# Side-chain replacements at a nanobody interface with HigA

The starting design is a 122-residue nanobody directed at HigA, an addiction module antidote protein from Pseudomonadota. All structures and binding outcomes here come from computation, and none has been tested by experiment.

Target sequence: MKNLEALHPGMVLKTMFLEPLKLSVYRVAKDIHVPQTRLSQIIAGERAITPDTALRLSKYFGLEEIFWLELQAVYDLAKQKALMKEELDAIQPFQPKNL

Starting nanobody: QVQLAESGGGLVQAGGSLRLSCAASGRNFRIRAMGWFRQAPGKERDFVAGIIVSDGTTYYADSVKGRFTITRDNYKNTLYLQMDSLKPEDTAVYYCKGLVLDLDDYVLYEVWGQGTLVTVSS

Predicted starting complex, target first:
């Protein structure tokens, strides 16, 4: 059975990077020069990853620059679709045959 | 609803080698990252090795660096772990983990395989 609850990018940071690599929030925040509370809030799912933070994290972990922003966008879209499903269902797709 | 299936475990003598495989199957998905974890009896599940699909970046636990190699087949959605110079301490159930994007619902999720047992005898 698939669980469709959207995964926050902060949980990816926690479960796929910090925990496996045995890195503390303190150590990472210090190394990328951001306040520790910023990373703590991101990992708790309370704060979005902004472009500034995304670039610092991608540099730190040797990833493509878009990596974290792509995950954030996927999360944001999933949350927004859940909030506005009826509104989206009321939109009729453009009819290309009328061009 | 991606499923991960590990294979290649077994009994091997210390100093020997094994190659584990993890095949991903399902519909309309994209894998973002994959990794290997292991759990010895009575111990917590520990990270072994991981790979980021987009650029091929790899990570290894210190205990396996230089002995284990993680690779992925670009065409088959299959992750491999080549394990060389095996030690009795490497005895564990090995699990595959994936970070998966569902392209039908456009949601990101994590998935685990069922595990495959590796036993290294002295």
């Amino acid at each position: 059975m698939k669980n469709l609850e959207a995964l926050h990018p902060g949980m990816v940071l926690k479960t796929m990077f910090l925990e496996p690599l045995k890195l503390s929030v303190y150590r990472v925040a210090k190394d990328i020069h951001v306040p520790q509370t910023r990373l703590s809030q991101i990992i708790a799912g309370e704060r979005a990853i902004t472009p500034d933070t995304a670039l610092r994290l991608s540099k730190y972990f040797g990833l493509e620059e878009i990596f974290w922003l792509e995950l954030q966008a996927v999360y944001d879209l999933a949350k927004q679709k859940a909030l506005m499903k009826e509104e989206l269902d009321a939109i009729q797709p453009f009819q290309p045959k009328n061009l | 609803q991606v499923q991960l299936a590990e294979s290649g475990g077994g009994l091997v003598q210390a100093g020997g080698s094994l190659r584990l495989s993890c095949a991903a199957s399902g519909r309309n998905f994209r894998i973002r990252a994959m990794g290997w974890f292991r759990q010895a009896p009575g111990k917590e599940r520990d990270f072994v090795a991981g790979i980021i699909v987009s650029d091929g970046t790899t990570y290894y636990a210190d205990s396996v660096k230089g002995r284990f190699t993680i690779t992925r087949d670009n065409y088959k959605n299959t992750l491999y772990l080549q394990m060389d110079s095996l030690k009795p301490e490497d005895t564990a159930v090995y699990y595959c983990k994936g970070l998966v994007l569902d392209l039908d619902d456009y949601v990101l999720y994590e998935v685990w395989g069922q595990g495959t047992l590796v036993t290294v005898s002295s």

Numbering runs sequentially along each chain, without an antibody scheme. The nanobody lies across a largely helical surface. Its CDR3 covers target L7, V12, M16, L71 and V74, its CDR2 meets target F17, L21 and the stretch from F61 to F67, and framework F37 and F47 rest on target P20. In CDR1, R32 pairs with target E70. Each mutant is compared with the parent, the best design up to that point.

## V107->E

V107->E in CDR3 is predicted to bind more weakly. Valine skims target L4, V74 and A78, whereas glutamate reaches only V74, and binder L108 loses its backbone hydrogen bond to target L7. A carboxylate probably suits these nonpolar neighbours poorly.

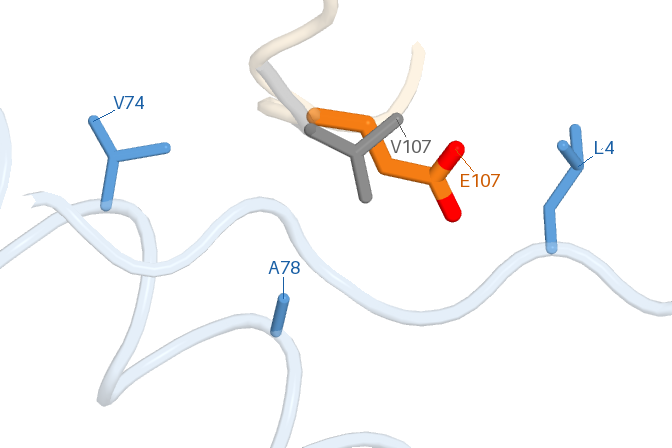
V107->E beside target L4, V74 and A78, with the old side chain gray, the new one orange and the target blue. These views use one predicted model apiece and draw its polar contacts as dashes; the discussion ignores those that don't recur across predictions.

## A33->R

A33->R in CDR1 brings a large predicted loss. Alanine lightly brushes target M16, and with arginine the model cannot place the nanobody reliably. There may be no room for a long, charged side chain.

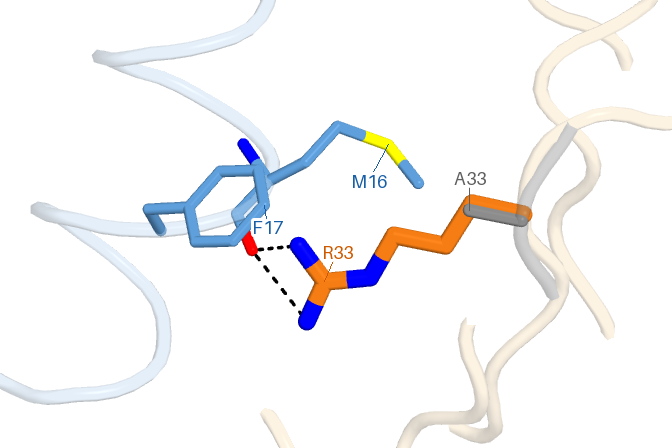
A33->R with target M16 and F17.

## I52->L

By the model, the CDR2 mutant I52->L is less likely to bind. Leucine keeps target F17 and L63 but misses F67, while binder D55 and T57 lose hydrogen bonds to the target backbone. The altered branching may shift the loop.

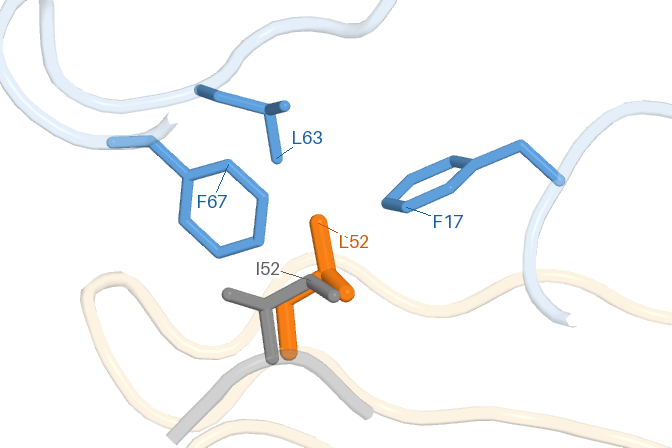
I52->L among target F17, L63 and F67.

## Y109->K

Y109->K in CDR3 gives a predicted loss. Both side chains merely graze target L7, but binder D102 loses its salt bridge to target K2, and backbone hydrogen bonds to target K81 and L7 disappear. The effect seems indirect, spread along CDR3.

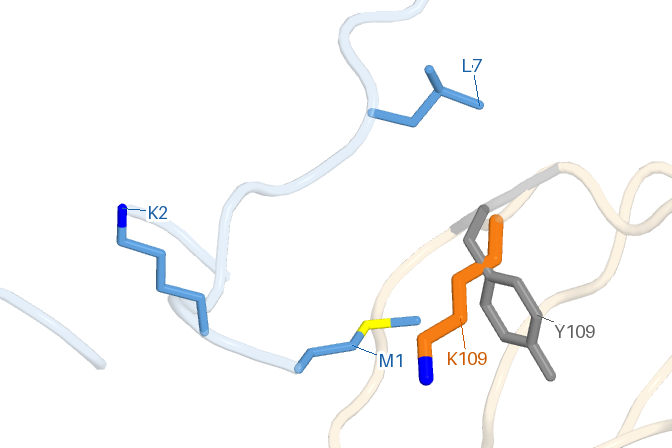
Y109->K near target M1, K2 and L7.

## Y59->E

With Y59->E in CDR2, predicted binding weakens. Tyrosine lies against target F17 and L21 and hydrogen-bonds to the backbone of target F61. Glutamate retains only L21, presumably because it lacks the ring and the hydroxyl donor.

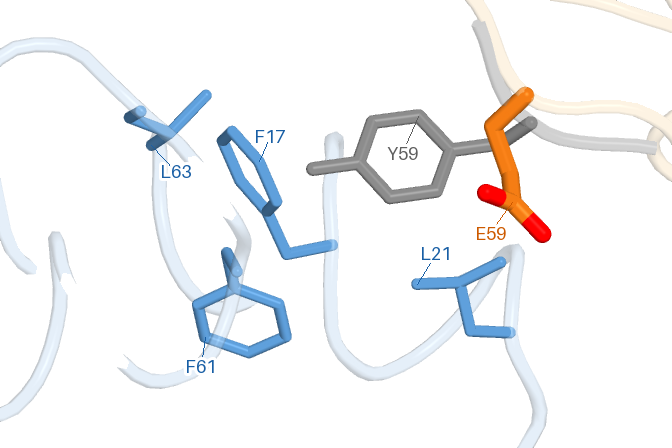
Y59->E with target F17, L21, F61 and L63.

## R32->I

The CDR1 mutant R32->I is predicted to bind more tightly and becomes the parent. It trades the salt bridge to target E70 for nonpolar contact with target F67, and binder D102 also parts from target K2. Covering the aromatic ring apparently outweighs these lost ion pairs.

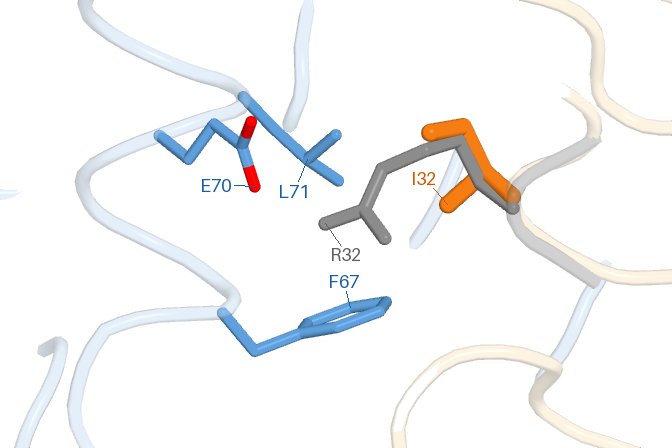
R32->I beside target F67, E70 and L71.

## L108->F

L108->F in CDR3 leaves predicted binding about the same and is not retained. The ring adds target V74 to leucine's contacts with L7 and L71. However, the backbone hydrogen bond to L7 goes, and binder L101 loses V74, so gains and losses may cancel.

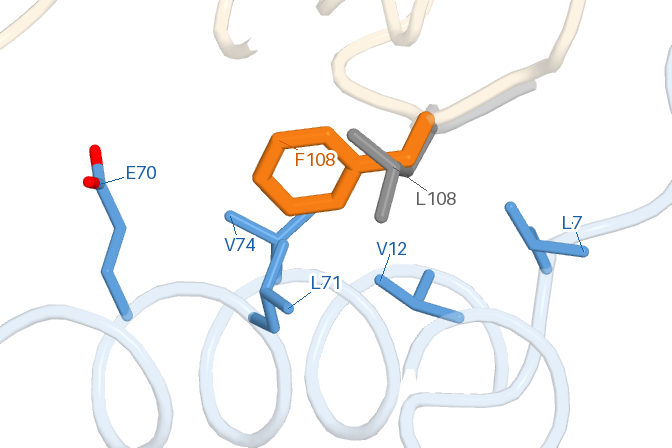
L108->F among target L7, V12, E70, L71 and V74.

## Y109->T

Y109->T makes little predicted difference, and the parent stands. In this parent, the CDR3 tyrosine rests against target L4, whereas threonine only skirts target E5 and L7. The L4 contact therefore seems dispensable.

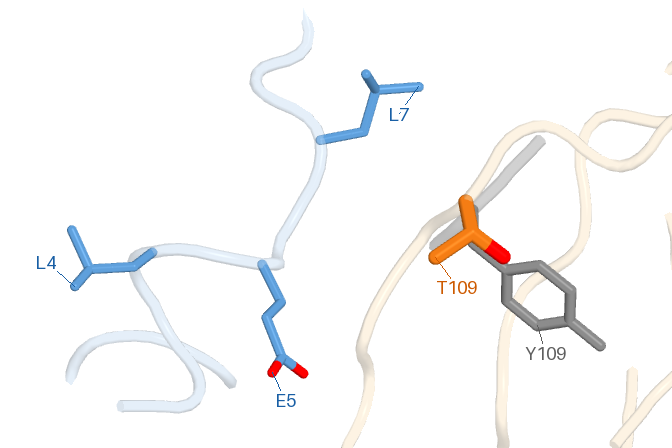
Y109->T near target L4, E5 and L7.

## Y109->I

Y109->I is predicted to bind more weakly, although isoleucine preserves the contact with target L4. Binder Y59 loses target F17 and F61, but it does so with T109 too. The contacts do not explain the difference.

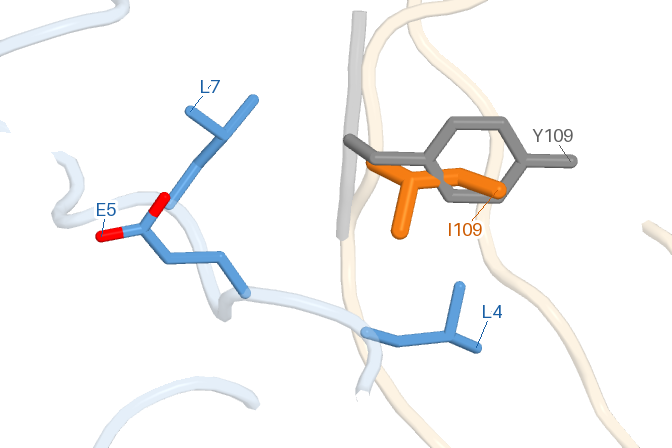
Y109->I near target L4, E5 and L7.

## A33->P

The model finds A33->P far less likely to bind. Proline meets target M16 more fully than alanine, yet binder I52 loses target F67 and binder D55 loses its hydrogen bond to target E64. Proline constrains the backbone and lacks an amide hydrogen, which may disturb CDR1 and neighbouring CDR2.

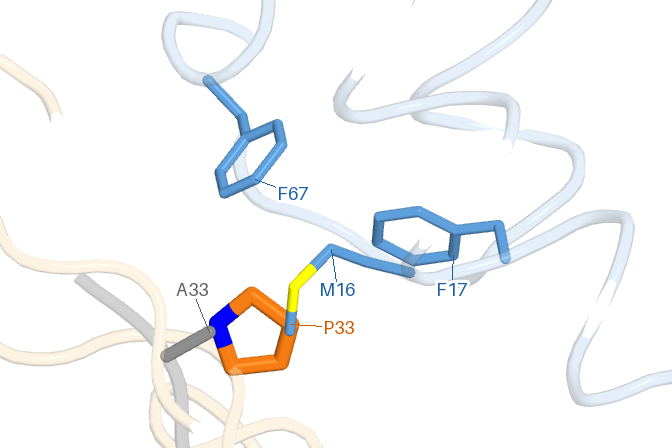
A33->P with target M16, F17 and F67.

## I32->K and D55->N

Together, I32->K and D55->N yield a predicted gain and form the new parent. In CDR1, lysine gives up isoleucine's contact with target F67 and restores a salt bridge to target E70. In CDR2, asparagine removes a negative charge beside target E64, and its hydrogen bond goes to the backbone of target G62 instead of E64. Both changes plausibly suit this acidic patch, but their contributions cannot be separated.

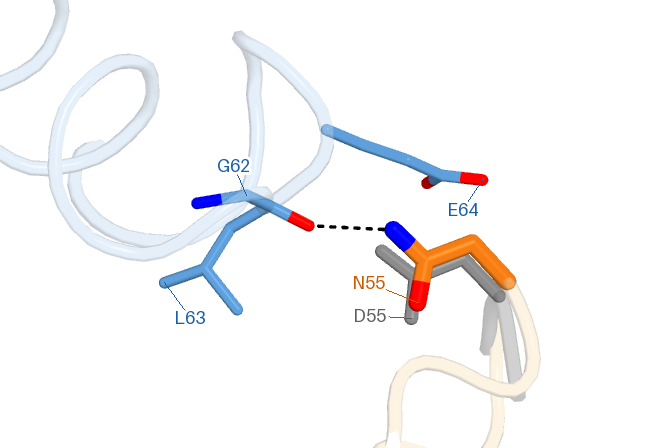
D55->N beside target G62, L63 and E64.

## S54->R

Predicted binding is essentially unchanged by S54->R in CDR2, so serine stays. Serine hydrogen-bonds to target E64, while arginine lies against it without forming a salt bridge. One modest contact seems to substitute for another.

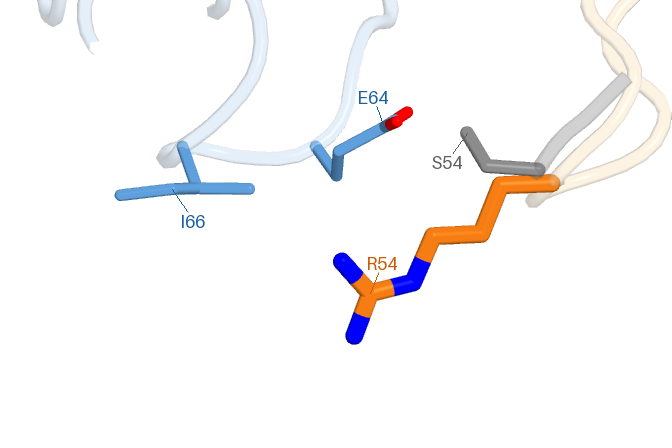
S54->R near target E64 and I66.

## K97->R and Y109->R

The CDR3 pair K97->R and Y109->R is predicted to bind much more weakly. R97 keeps target M16 and adds a hydrogen bond to the backbone of target T15, while position 109 shifts its faint contact from target L7 to E5. Binder E110 loses its hydrogen bond to T15, and binder F37 leaves target P20. Those losses may matter, but neither replacement can be blamed alone.

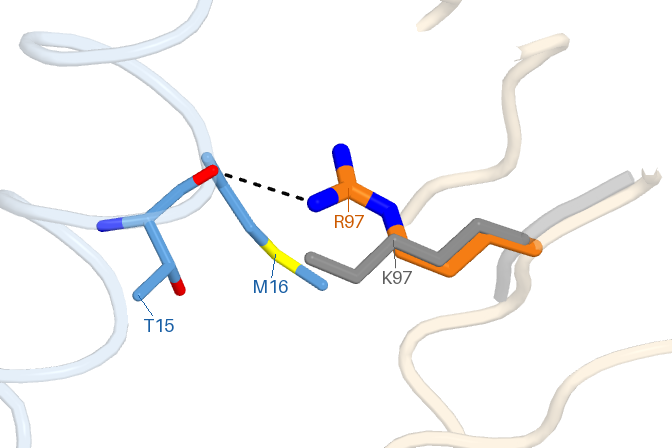
K97->R with target T15 and M16.

## Y59->I

A predicted loss follows Y59->I. Like glutamate, isoleucine holds target L21 but loses target F17 and the hydrogen bond to target F61. Hydrophobicity alone thus seems no substitute for tyrosine's reach and hydroxyl.

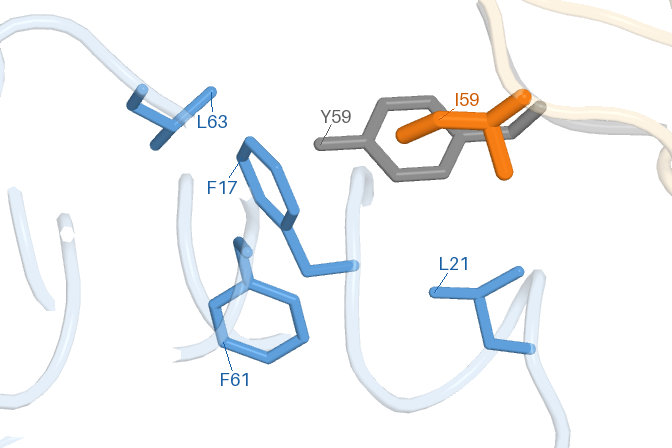
Y59->I with target F17, L21, F61 and L63.

## R30->K and K97->T

Combining R30->K in CDR1 with K97->T in CDR3 causes a large predicted loss. R30 had grazed target E70 and K97 had lain against target M16, but neither new residue makes a lasting contact. Binder E110 again loses its bond to target T15. Lysine at 97 may help position that glutamate, although it is never varied alone.

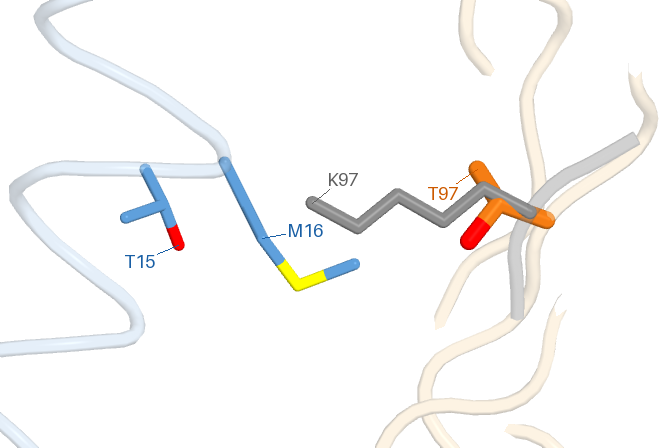
K97->T with target T15 and M16.

## N55->Y and V107->L

N55->Y with V107->L is about as likely to bind as the parent, by the model, and neither is kept. In CDR2, tyrosine exchanges the hydrogen bond to target G62 for contact along G62, L63 and E64. In CDR3, leucine remains at the fringe of target V74 and just reaches A78. The added bulk appears to offer no net benefit.

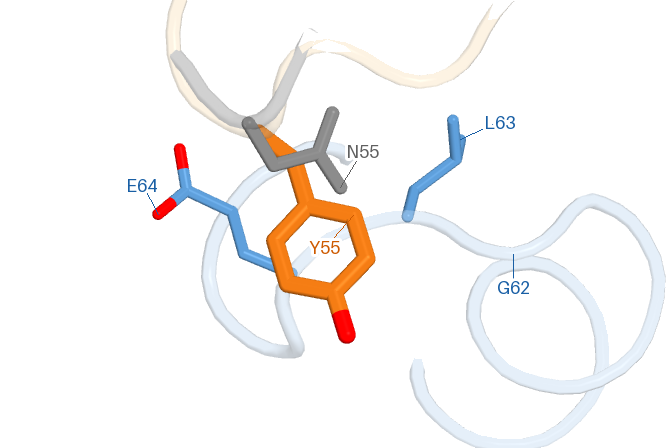
N55->Y along target G62, L63 and E64.

## L108->F alongside K32 and N55

In this background, L108->F is predicted to bind more tightly and is carried forward. The ring keeps target L7 and L71 and extends to E70 and V74, while binder L99 and E110 gain contact with target M16. This parent already lacks the backbone hydrogen bond to L7, and binder L101 now keeps V74, so the larger side chain may cost less than before.

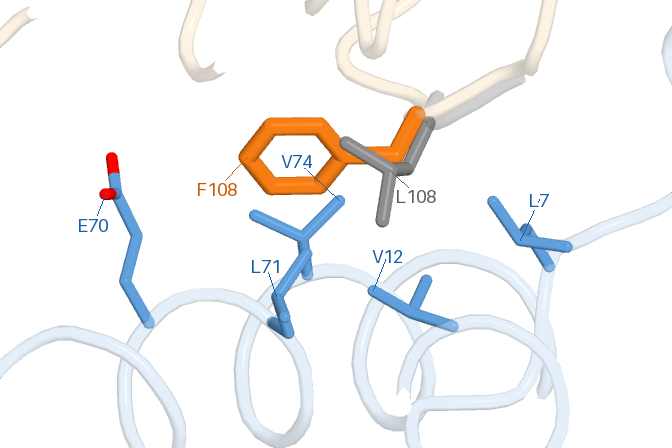
L108->F among target L7, V12, E70, L71 and V74.

## R30->I

R30->I in CDR1 produces no appreciable predicted change and is set aside. Arginine forms a salt bridge with target E70 in this parent, whereas isoleucine makes no persistent contact. The bridge may be redundant, since binder K32 also pairs with E70.

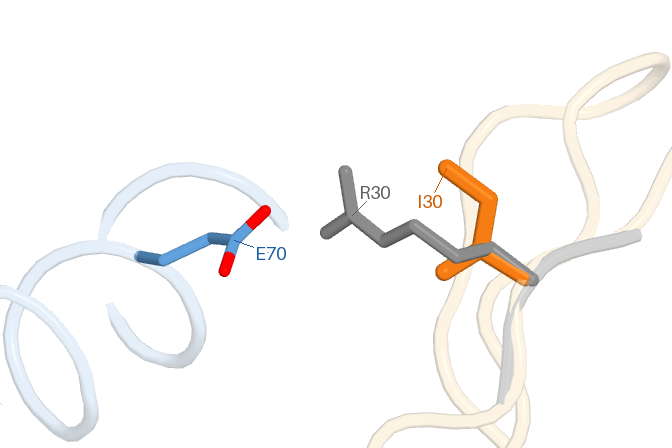
R30->I near target E70.

## The resulting design

The best design differs from the start by R32->K, D55->N and L108->F. It is predicted to bind much more tightly, with a confidently modelled interface.

Final nanobody: QVQLAESGGGLVQAGGSLRLSCAASGRNFRIKAMGWFRQAPGKERDFVAGIIVSNGTTYYADSVKGRFTITRDNYKNTLYLQMDSLKPEDTAVYYCKGLVLDLDDYVFYEVWGQGTLVTVSS

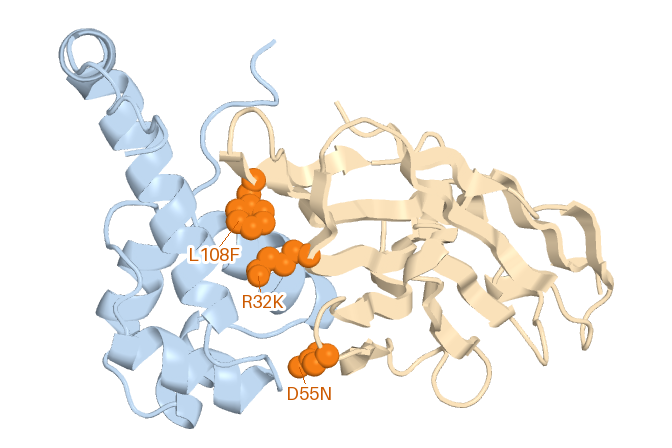
The final complex, with the target pale blue, the nanobody pale orange and side chains that differ from the start as orange spheres.

## What HigA asks of a binder

The predictions favor broad nonpolar coverage, supported by hydrogen bonds to the target backbone. Binder position 59 is best served by tyrosine, which spans target F17 and L21 and bonds to F61. Isoleucine is preferred to leucine at 52, near target L63. Phenylalanine at 108 covers target L7, L71 and V74, though its advantage appears only alongside K32 and N55. Binder F37, F47, L99, L101 and Y106 complete the nonpolar surface but are never varied.

At the acidic patch of target E64 and E70, the favored combination is a neutral asparagine at binder 55 and lysine at 32, which in the final model both pairs with E70 and touches target F67. Extra positive charge at 54 adds little, and the charge at 30 seems dispensable. Binder K97 and E110 are worth preserving against target T15 and M16, although that evidence comes from double mutants.

Above all, the model disfavors arginine or proline in place of the small A33. It also disfavors glutamate at 107, glutamate or isoleucine at 59, and lysine or isoleucine at 109, where threonine is tolerated.